# Editing an antibody Fv against a Microbacteriaceae methyltransferase DNA-binding domain protein

The target was a Microbacteriaceae protein containing a methylated-DNA-[protein]-cysteine S-methyltransferase DNA-binding domain; the sequence used may cover only one domain.

Target sequence: MDEDFIEGVHAVVEGVPPGHVIAYSQVAALIGSRSARGVGRVMRYYGSALPWWRVVRSDGVVPAERAARAAAHYDAEGTPYTVTANGLRLGRAAFTD

Starting Fv: VH: EVQLQQSGPELVKPGASVKMSCKASGYTFAARQMHWVKQKPGQGLEWIGYINPAFDDTKYNEKFKGKATLTSDKSSSTAYMELSSLASEDSAVYYCARRGSGRRFDYWGQGTLVTVSA VL: NIMMTQSPSSLAVSAGEKVTMSCKSSQSLFDSLYKKNLLAWYQQKPGQSPKLLIYWASTRYSGVPDRFTGSGSGTDFTLTISSVQAEDLAVYYCHQSLDDYTFGGGTKLEIK

Backbone model:
Amino acid sequence: MDEDFIEGVHAVVEGVPPGHVIAYSQVAALIGSRSARGVGRVMRYYGSALPWWRVVRSDGVVPAERAARAAAHYDAEGTPYTVTANGLRLGRAAFTD
Amino acid sequence: EVQLQQSGPELVKPGASVKMSCKASGYTFAARQMHWVKQKPGQGLEWIGYINPAFDDTKYNEKFKGKATLTSDKSSSTAYMELSSLASEDSAVYYCARRGSGRRFDYWGQGTLVTVSA
Amino acid sequence: NIMMTQSPSSLAVSAGEKVTMSCKSSQSLFDSLYKKNLLAWYQQKPGQSPKLLIYWASTRYSGVPDRFTGSGSGTDFTLTISSVQAEDLAVYYCHQSLDDYTFGGGTKLEIK
Repeated sequence: MDEDFIEGVHAVVEGVPPGHVIAYSQVAALIGSRSARGVGRVMRYYGSALPWWRVVRSDGVVPAERAARAAAHYDAEGTPYTVTANGLRLGRAAFTD
Repeated sequence: EVQLQQSGPELVKPGASVKMSCKASGYTFAARQMHWVKQKPGQGLEWIGYINPAFDDTKYNEKFKGKATLTSDKSSSTAYMELSSLASEDSAVYYCARRGSGRRFDYWGQGTLVTVSA
Repeated sequence: NIMMTQSPSSLAVSAGEKVTMSCKSSQSLFDSLYKKNLLAWYQQKPGQSPKLLIYWASTRYSGVPDRFTGSGSGTDFTLTISSVQAEDLAVYYCHQSLDDYTFGGGTKLEIK
């Protein structure tokens, strides 16, 4: 993985304020990439130190397997979300854009 | 090739303000933190703060809050620092430096000399 | 705020000699998330901008000669030049990037 791409993802994610989230595709766009999938790989393999709960799908869906851990962070930060049958969902009010 | 080109030297009077620039090329400007560092003549390096153009988020060394203001212009790939209420202790070389992987300052500008003189 | 203290403030050695300089931080620089000490060393030759030598305490930056070695962890760090050359005339700064990006006061190296 390109170190400049990794740093770009880290710097953008570090800048996401508490109480807000950003889409994988938006992180990619901000660093001049079209690779939302690459952002996901950085978060998976290089992002354990990052606020991973602040990076979500553009539809706001957080799957059930991560929902409880993510919700704990959202509660602590005041991030608005809705509980769903399949996990939880972040509405537009939570997105930085 | 990554390059950081800083604006030329400034001779200014006490009480004035100065705005200097750091033009970046050779990488994606928008998502990299740009840091600023002060060096008084014959003295060491002192961190001022950073801006990340992606969100225009900034962080300042407490010592420089109210003295330095960091901005950026993504369309020109340029970071700016404005110093206000200049005094003799502000006479220094000011560097811009990019944060790279590992939180290292891997590329530095050539420095902007600011001289505050009556 | 993390304080960084370098010693000695200056030294002079003959070419070919081994040089060791110290950097100490007021708190540990180990970051459990990165699993690295967030300590870097910069070289500043007269009239030039600083240049990165070492990051993560012991990793040489690209193009840096093997004679430069970083070591240490936690609060105590060392830069070693195994055989000093004339072009190594510079001030050497340590730097922490865990919080507030603090520089040490520098160690000036002169070559006799």

The site spanned helices and loops of the target, including the acidic Glu3, Asp4, Glu7 and Glu14 and the nonpolar Val12, Val16, Ile22, Leu30 and Ile31. Residues are numbered sequentially along each chain, not by an antibody scheme.

None of these binders was made or tested; all structures and outcomes were computed. Each round edited the best design so far, called the parent, and was compared with it.

## Round 1: heavy-chain Arg99 to Pro

Binding-wise, the heavy-chain Arg99 to Pro variant was predicted to be severely impaired, and it was dropped. In CDR-H3, Arg99 had formed salt bridges with target Glu7 and Glu14, whereas the variant could not be placed reliably on the target. Proline removes the charge and restricts the backbone, and either could have mattered.

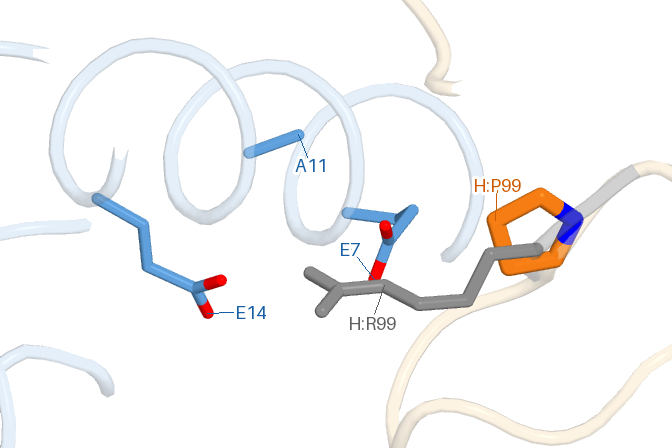
Heavy-chain Arg99 to Pro, overlaid on the parent's pose, with the old side chain gray, the new one orange, and target Glu7, Ala11 and Glu14 blue. Each close-up shows one of several predicted models, with close polar atoms joined by dashes; a bond that most other predictions lack is treated as absent in the text.

## Round 2: heavy-chain Arg99 to Tyr and Ser101 to Tyr

Carrying heavy-chain Arg99 to Tyr and Ser101 to Tyr, the binder was expected to attach much less firmly. Tyr99 only grazed target Glu14, while position 101 moved from target Glu3 to Glu7 and His10. The Fv shifted, gaining a salt bridge from heavy-chain Arg104 to target Glu7 but losing hydrogen bonds to the target backbone at Asp4 and Ala11. The new contacts apparently could not replace the old polar network, and the parent stayed.

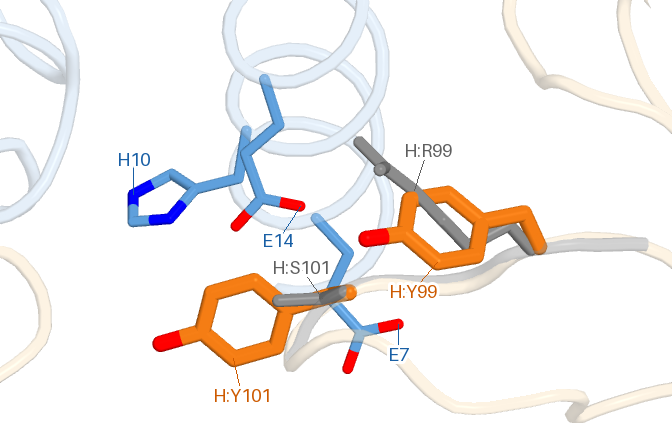
Heavy-chain Arg99 to Tyr and Ser101 to Tyr, with the parent overlaid on the variant's pose, near target Glu7, His10 and Glu14.

## Round 3: heavy-chain Arg32 to Met and Asn52 to Trp

After heavy-chain Arg32 to Met and Asn52 to Trp, predicted binding was far looser, and neither edit was kept. Arg32 had lain against target Asp4 and Glu7 and hydrogen-bonded to the Asp4 backbone, while Asn52 had bonded to the backbone of target Ala11. No dependable pose emerged. Methionine's side chain cannot donate a hydrogen bond, and tryptophan may have been too bulky.

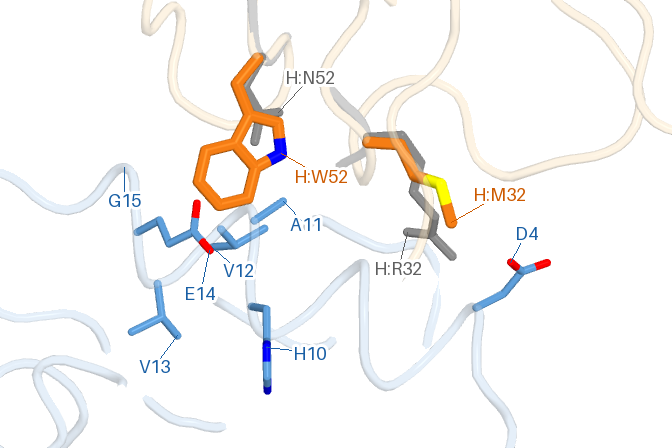
Heavy-chain Arg32 to Met and Asn52 to Trp, overlaid on the parent's pose, near target Asp4 and His10 through Gly15.

## Round 4: heavy-chain Arg32 to Tyr and light-chain Leu33 to Lys

The variant with heavy-chain Arg32 to Tyr and light-chain Leu33 to Lys was greatly impaired in modelled binding and was discarded. The edits removed a positive charge beside target Asp4 and Glu7 and put one where leucine had touched target Ala49. Both were plausible mismatches, but the variant's placement was too uncertain to show what happened.

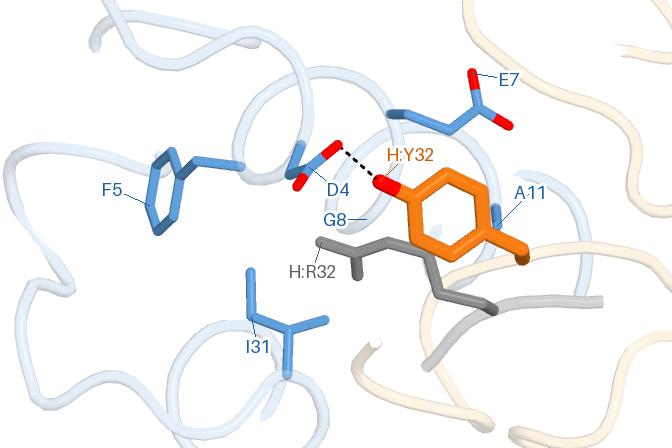
Heavy-chain Arg32 to Tyr beside target Asp4, Glu7, Gly8 and Ala11.

## Round 5: heavy-chain Ala54 to Thr and Gly100 to Asp

With heavy-chain Ala54 to Thr and Gly100 to Asp, the binder was predicted to hold on far less firmly. Ala54 had brushed target Val12 and Leu30, and Gly100 had just reached target Glu7. The variant had no trustworthy pose and was set aside. Aspartate may have been repelled by the acidic helix, or threonine may have crowded the nonpolar patch.

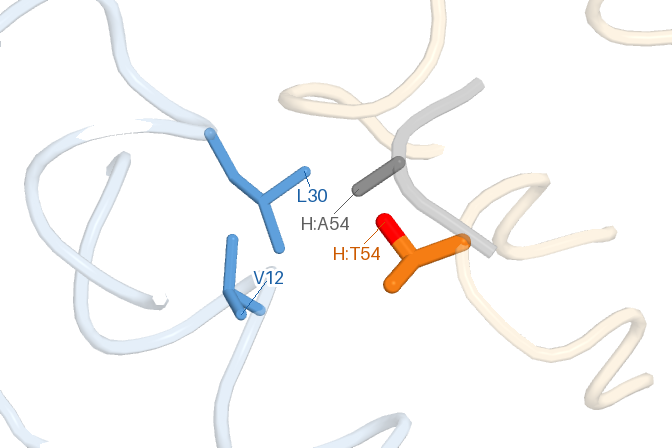
Heavy-chain Ala54 to Thr beside target Val12 and Leu30.

## Round 6: heavy-chain Ala30 to Leu and Gly100 to Tyr

After heavy-chain Ala30 to Leu and Gly100 to Tyr, the binder was expected to bind more loosely. The leucine rested against target Leu30, which alanine had scarcely reached. Tyr100 contacted and hydrogen-bonded to target Asp4, and heavy-chain Ser101 gained contact with target Glu7. These added contacts did not explain the decline, and the parent was retained.

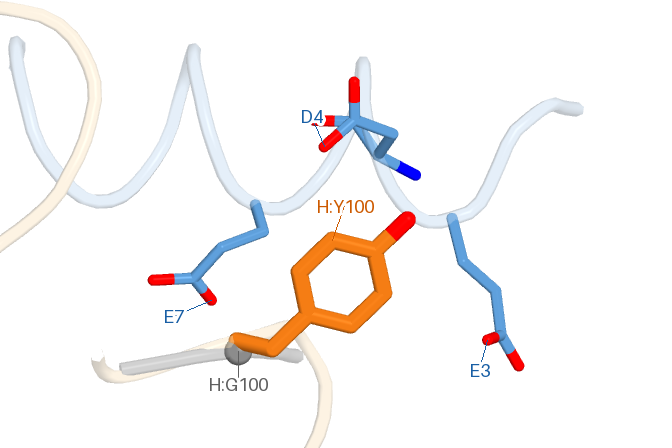
Heavy-chain Gly100 to Tyr beside target Glu3, Asp4 and Glu7.

## Round 7: heavy-chain Arg104 to Trp

In computed binding, the heavy-chain Arg104 to Trp variant was badly impaired, and it was rejected. Arg104 had formed a salt bridge with target Glu3, and the variant found no convincing position. A neutral, rigid ring probably suited this acidic spot less well than a flexible cation.

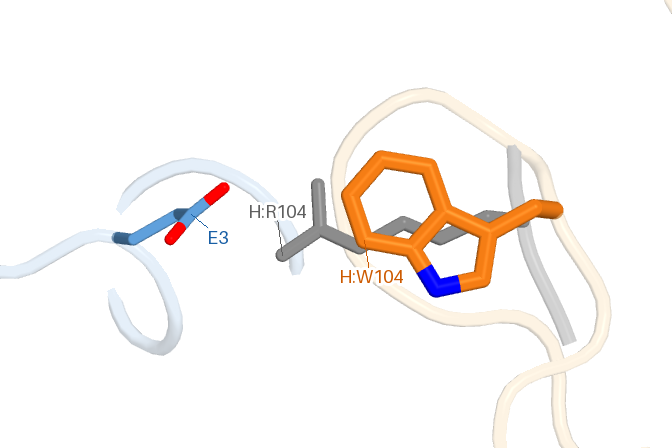
Heavy-chain Arg104 to Trp beside target Glu3.

## Round 8: heavy-chain Asp57 to Asn and Gly100 to Tyr

Carrying heavy-chain Asp57 to Asn and Gly100 to Tyr, the binder was modelled as attaching much less firmly, so the parent stayed. Asn57 made fuller contact with target Gly15 than aspartate had. Tyr100 lay against target Glu3 and Asp4 and hydrogen-bonded to the Asp4 backbone. Again the contacts offered no explanation. Both Tyr100 variants fell behind, suggesting that CDR-H3 needed glycine's flexibility, though this edit was never tried alone.

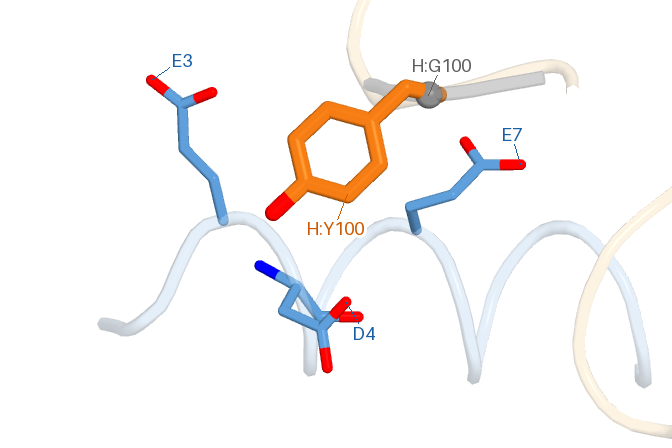
Heavy-chain Gly100 to Tyr with target Glu3, Asp4 and Glu7.

## Round 9: heavy-chain Ala54 to Leu and Phe55 to Asn

Following heavy-chain Ala54 to Leu and Phe55 to Asn, predicted binding was far weaker, and both edits were dropped. In CDR-H2, Phe55 had nestled among target Val12, Gly15, Val16, Ile22 and Leu30. The variant could not be positioned with confidence. A small polar amide probably filled that hydrophobic patch poorly, although the larger residue at position 54 may also have interfered.

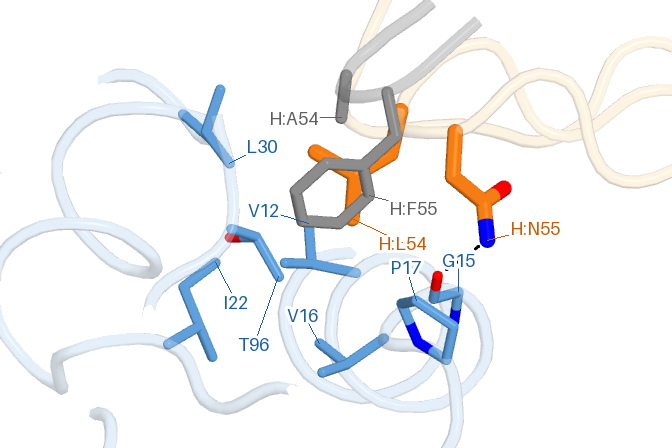
Heavy-chain Ala54 to Leu and Phe55 to Asn among target Val12, Gly15, Val16, Ile22 and Leu30.

## Round 10: heavy-chain Ala31 to Val and Arg104 to Asn

Binding-wise, the variant with heavy-chain Ala31 to Val and Arg104 to Asn was predicted to be much poorer. Its pose was unresolved, and it was not kept. Asparagine could not reproduce the salt bridge to target Glu3, and branched valine may have fitted poorly where alanine had met target Ile31.

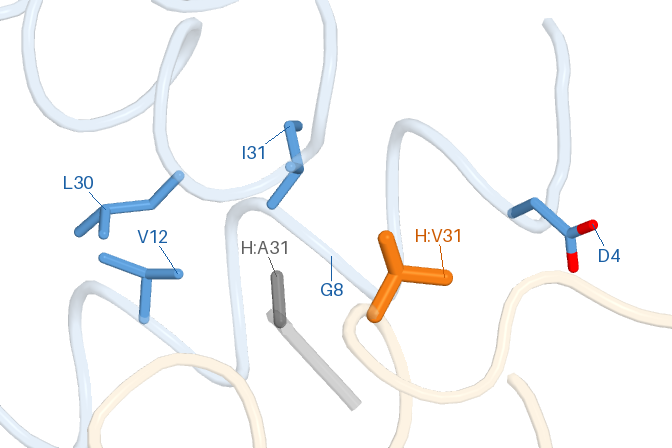
Heavy-chain Ala31 to Val near target Gly8, Val12, Leu30 and Ile31.

## Round 11: heavy-chain Ala54 to Val and Gly100 to Glu

Bearing heavy-chain Ala54 to Val and Gly100 to Glu, the binder was expected to attach far less firmly. No reliable pose was found, and the parent stayed. As in round 5, a branched residue near target Val12 and Leu30 came with an acid near target Glu7, so possible crowding and charge repulsion could not be told apart.

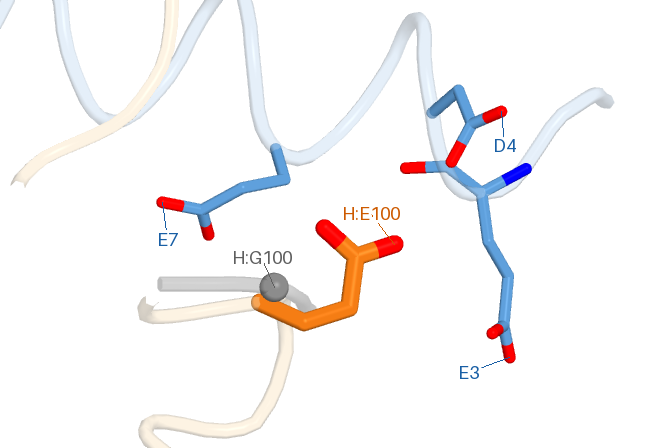
Heavy-chain Gly100 to Glu beside target Glu3, Asp4 and Glu7.

## Round 12: heavy-chain Asp57 to Arg

After heavy-chain Asp57 to Arg, the binder was predicted to bind tighter, and it became the parent. Aspartate had only skimmed target Gly15. Arginine hydrogen-bonded to the backbone of target Gly15 and Val16 and lay along Gly15 and Pro17. Its reach and its ability to donate hydrogen bonds to carbonyls probably outweighed the nearby like charge of target Arg54. Elsewhere, light-chain Tyr55 gained a hydrogen bond to target Glu3, light-chain Trp56 met the same residue, and light-chain Leu33 reached target Gly47.

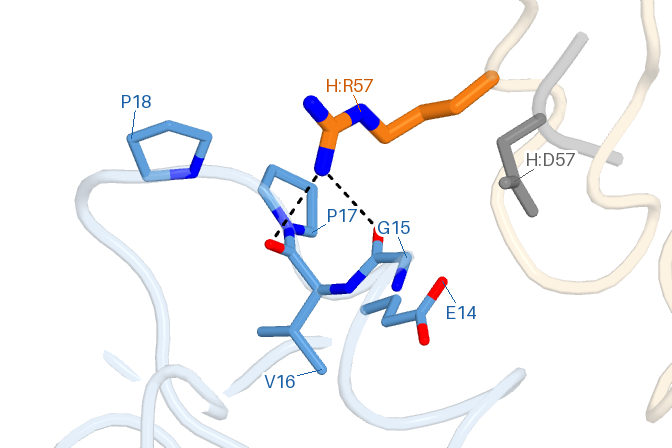
Heavy-chain Asp57 to Arg beside target Glu14 through Pro18.

## Round 13: heavy-chain Ala30 to Leu and Ala31 to Gly

The variant with heavy-chain Ala30 to Leu and Ala31 to Gly was greatly improved in modelled binding, and both edits were carried forward. Ala30 had made no lasting contact in this parent, whereas the leucine settled against target Leu30. Gly31 exchanged alanine's contact with target Ile31 for a backbone-to-backbone hydrogen bond with target Leu30. Heavy-chain Thr28 and Phe55 also picked up target Gly32 and Ile22, respectively.

Removing the methyl group may have let CDR-H1 approach more closely. The same leucine had appeared in round 6 with a different partner edit and no net benefit, and neither edit here could be credited alone.

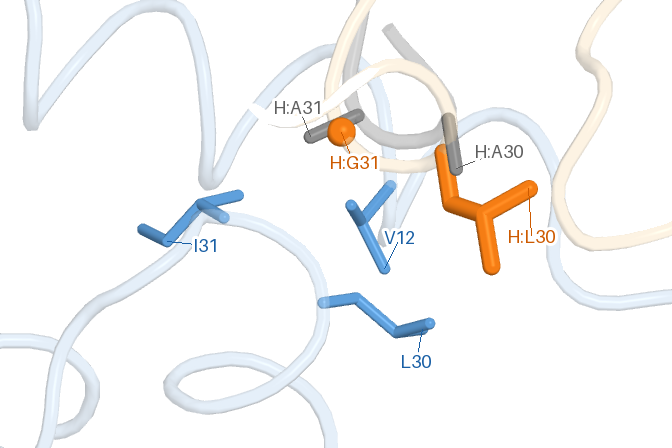
Heavy-chain Ala30 to Leu and Ala31 to Gly beside target Val12, Leu30 and Ile31.

## Round 14: heavy-chain Thr28 to Asn

Carrying heavy-chain Thr28 to Asn, the binder was expected to attach about as firmly as the parent, which was retained. Asparagine kept threonine's contact with target Ile31 but not with Gly32, and heavy-chain Arg104 lost its salt bridge to target Glu3. Neither lost contact seemed essential in this parent.

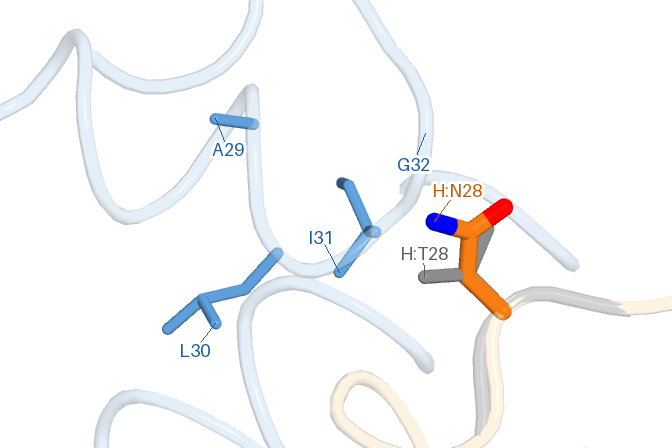
Heavy-chain Thr28 to Asn beside target Ala29 through Gly32.

## Round 15: heavy-chain Arg98 to Asp and Arg99 to Ile

After heavy-chain Arg98 to Asp and Arg99 to Ile, computed binding was far looser, and the edits were discarded. Arg98 had paired with target Asp4, and Arg99 with target Glu7 and Glu14. The variant had no credible pose. Reversing one charge and removing the other probably spoiled the match between CDR-H3 and the acidic helix.

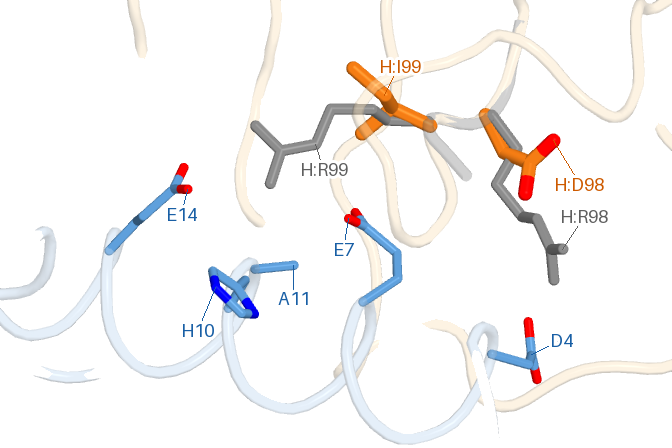
Heavy-chain Arg98 to Asp and Arg99 to Ile, overlaid on the parent's pose, near target Asp4, Glu7 and Glu14.

## Round 16: light-chain Leu38 to Tyr and Asp99 to Ile

In predicted binding, the variant with light-chain Leu38 to Tyr and Asp99 to Ile was improved, and it became the parent. Neither position, in CDR-L1 and CDR-L3 respectively, touched the target consistently before or after. Heavy-chain Arg32 gained contact with target Glu7 but lost its hydrogen bond to the Asp4 backbone. Heavy-chain Arg103 lost its salt bridge to target Glu14, and light-chain Trp56 left target Glu3.

The contacts did not account for the gain. Removing a negative charge may have helped against an acidic site, or the loops may have been better supported.

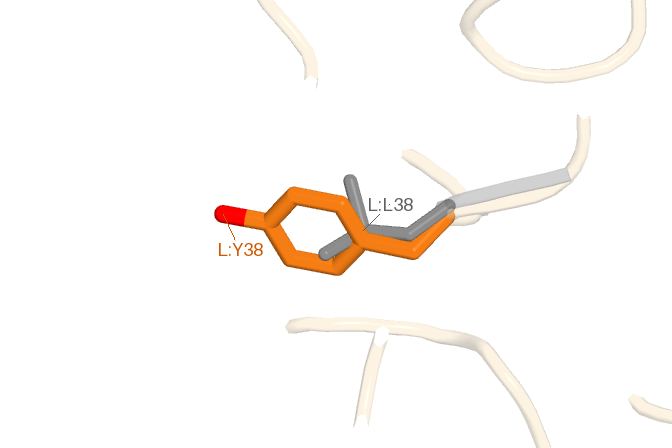
Light-chain Leu38 to Tyr, with no target residue near enough to draw.

## Round 17: heavy-chain Gly31 to Ser and Arg98 to Gln

With heavy-chain Gly31 to Ser and Arg98 to Gln, the binder was predicted to attach much less firmly, and the parent stayed. Serine touched target Ile31 in place of glycine's backbone bond to target Leu30, and heavy-chain Leu30 and Ala54 both lost contact with that leucine. Arg98 had only grazed target Asp4 in this parent, and glutamine made no persistent contact.

Gains elsewhere, including a hydrogen bond from light-chain Tyr34 to the backbone of target Tyr46, did not compensate. A side chain at position 31 may have pushed CDR-H1 away, though the lost charge could also have contributed.

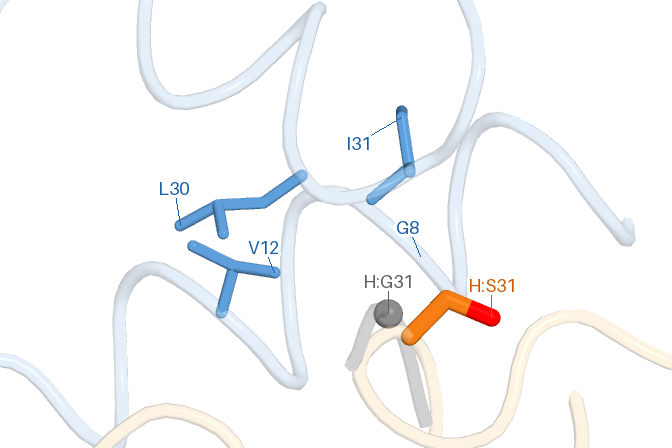
Heavy-chain Gly31 to Ser near target Gly8, Val12, Leu30 and Ile31.

## The resulting design

The best design was the round 16 variant, carrying heavy-chain Ala30 to Leu, Ala31 to Gly and Asp57 to Arg, with light-chain Leu38 to Tyr and Asp99 to Ile. Its interface was modelled with confidence, and its predicted binding was far better than the starting Fv's.

Final Fv: VH: EVQLQQSGPELVKPGASVKMSCKASGYTFLGRQMHWVKQKPGQGLEWIGYINPAFDRTKYNEKFKGKATLTSDKSSSTAYMELSSLASEDSAVYYCARRGSGRRFDYWGQGTLVTVSA VL: NIMMTQSPSSLAVSAGEKVTMSCKSSQSLFDSLYKKNYLAWYQQKPGQSPKLLIYWASTRYSGVPDRFTGSGSGTDFTLTISSVQAEDLAVYYCHQSLIDYTFGGGTKLEIK

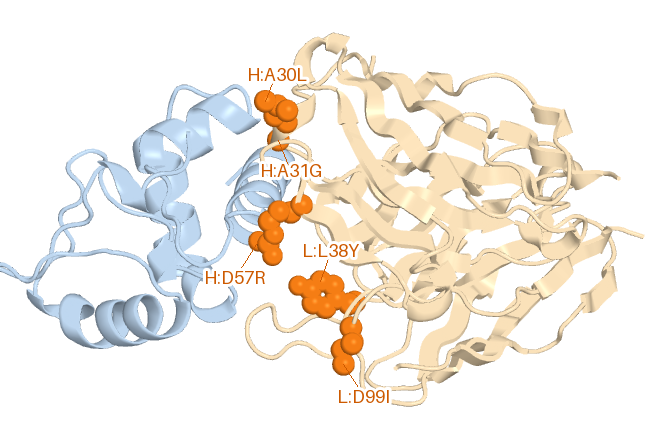
The whole final complex, with the target pale blue, the binder pale orange and the side chains that differ from the start as orange spheres.

## What this target wants from a binder

The predictions favored positive charge facing the target's acidic helix: heavy-chain Arg99 at target Glu7 and Glu14, heavy-chain Arg32 at target Asp4, and heavy-chain Arg104 at target Glu3. Single edits supported Arg99 and Arg104, while the evidence for Arg32 and Arg98 came from paired edits.

At the nonpolar patch, they favored an aromatic Phe55, a small Ala54, and Leu30 together with Gly31, all on the heavy chain. They also favored hydrogen bonds to the target backbone, from heavy-chain Gly31, Asn52 and, most clearly, Arg57. Light-chain Leu33, Tyr34 and Tyr55 added contacts, and light-chain Tyr38 with Ile99 appeared to help indirectly.

On the heavy chain, the predictions argued against removing the arginines tested and, less cleanly because the edits were paired, against a polar replacement for Phe55, larger residues at positions 31 and 54, and an acid or tyrosine in place of Gly100.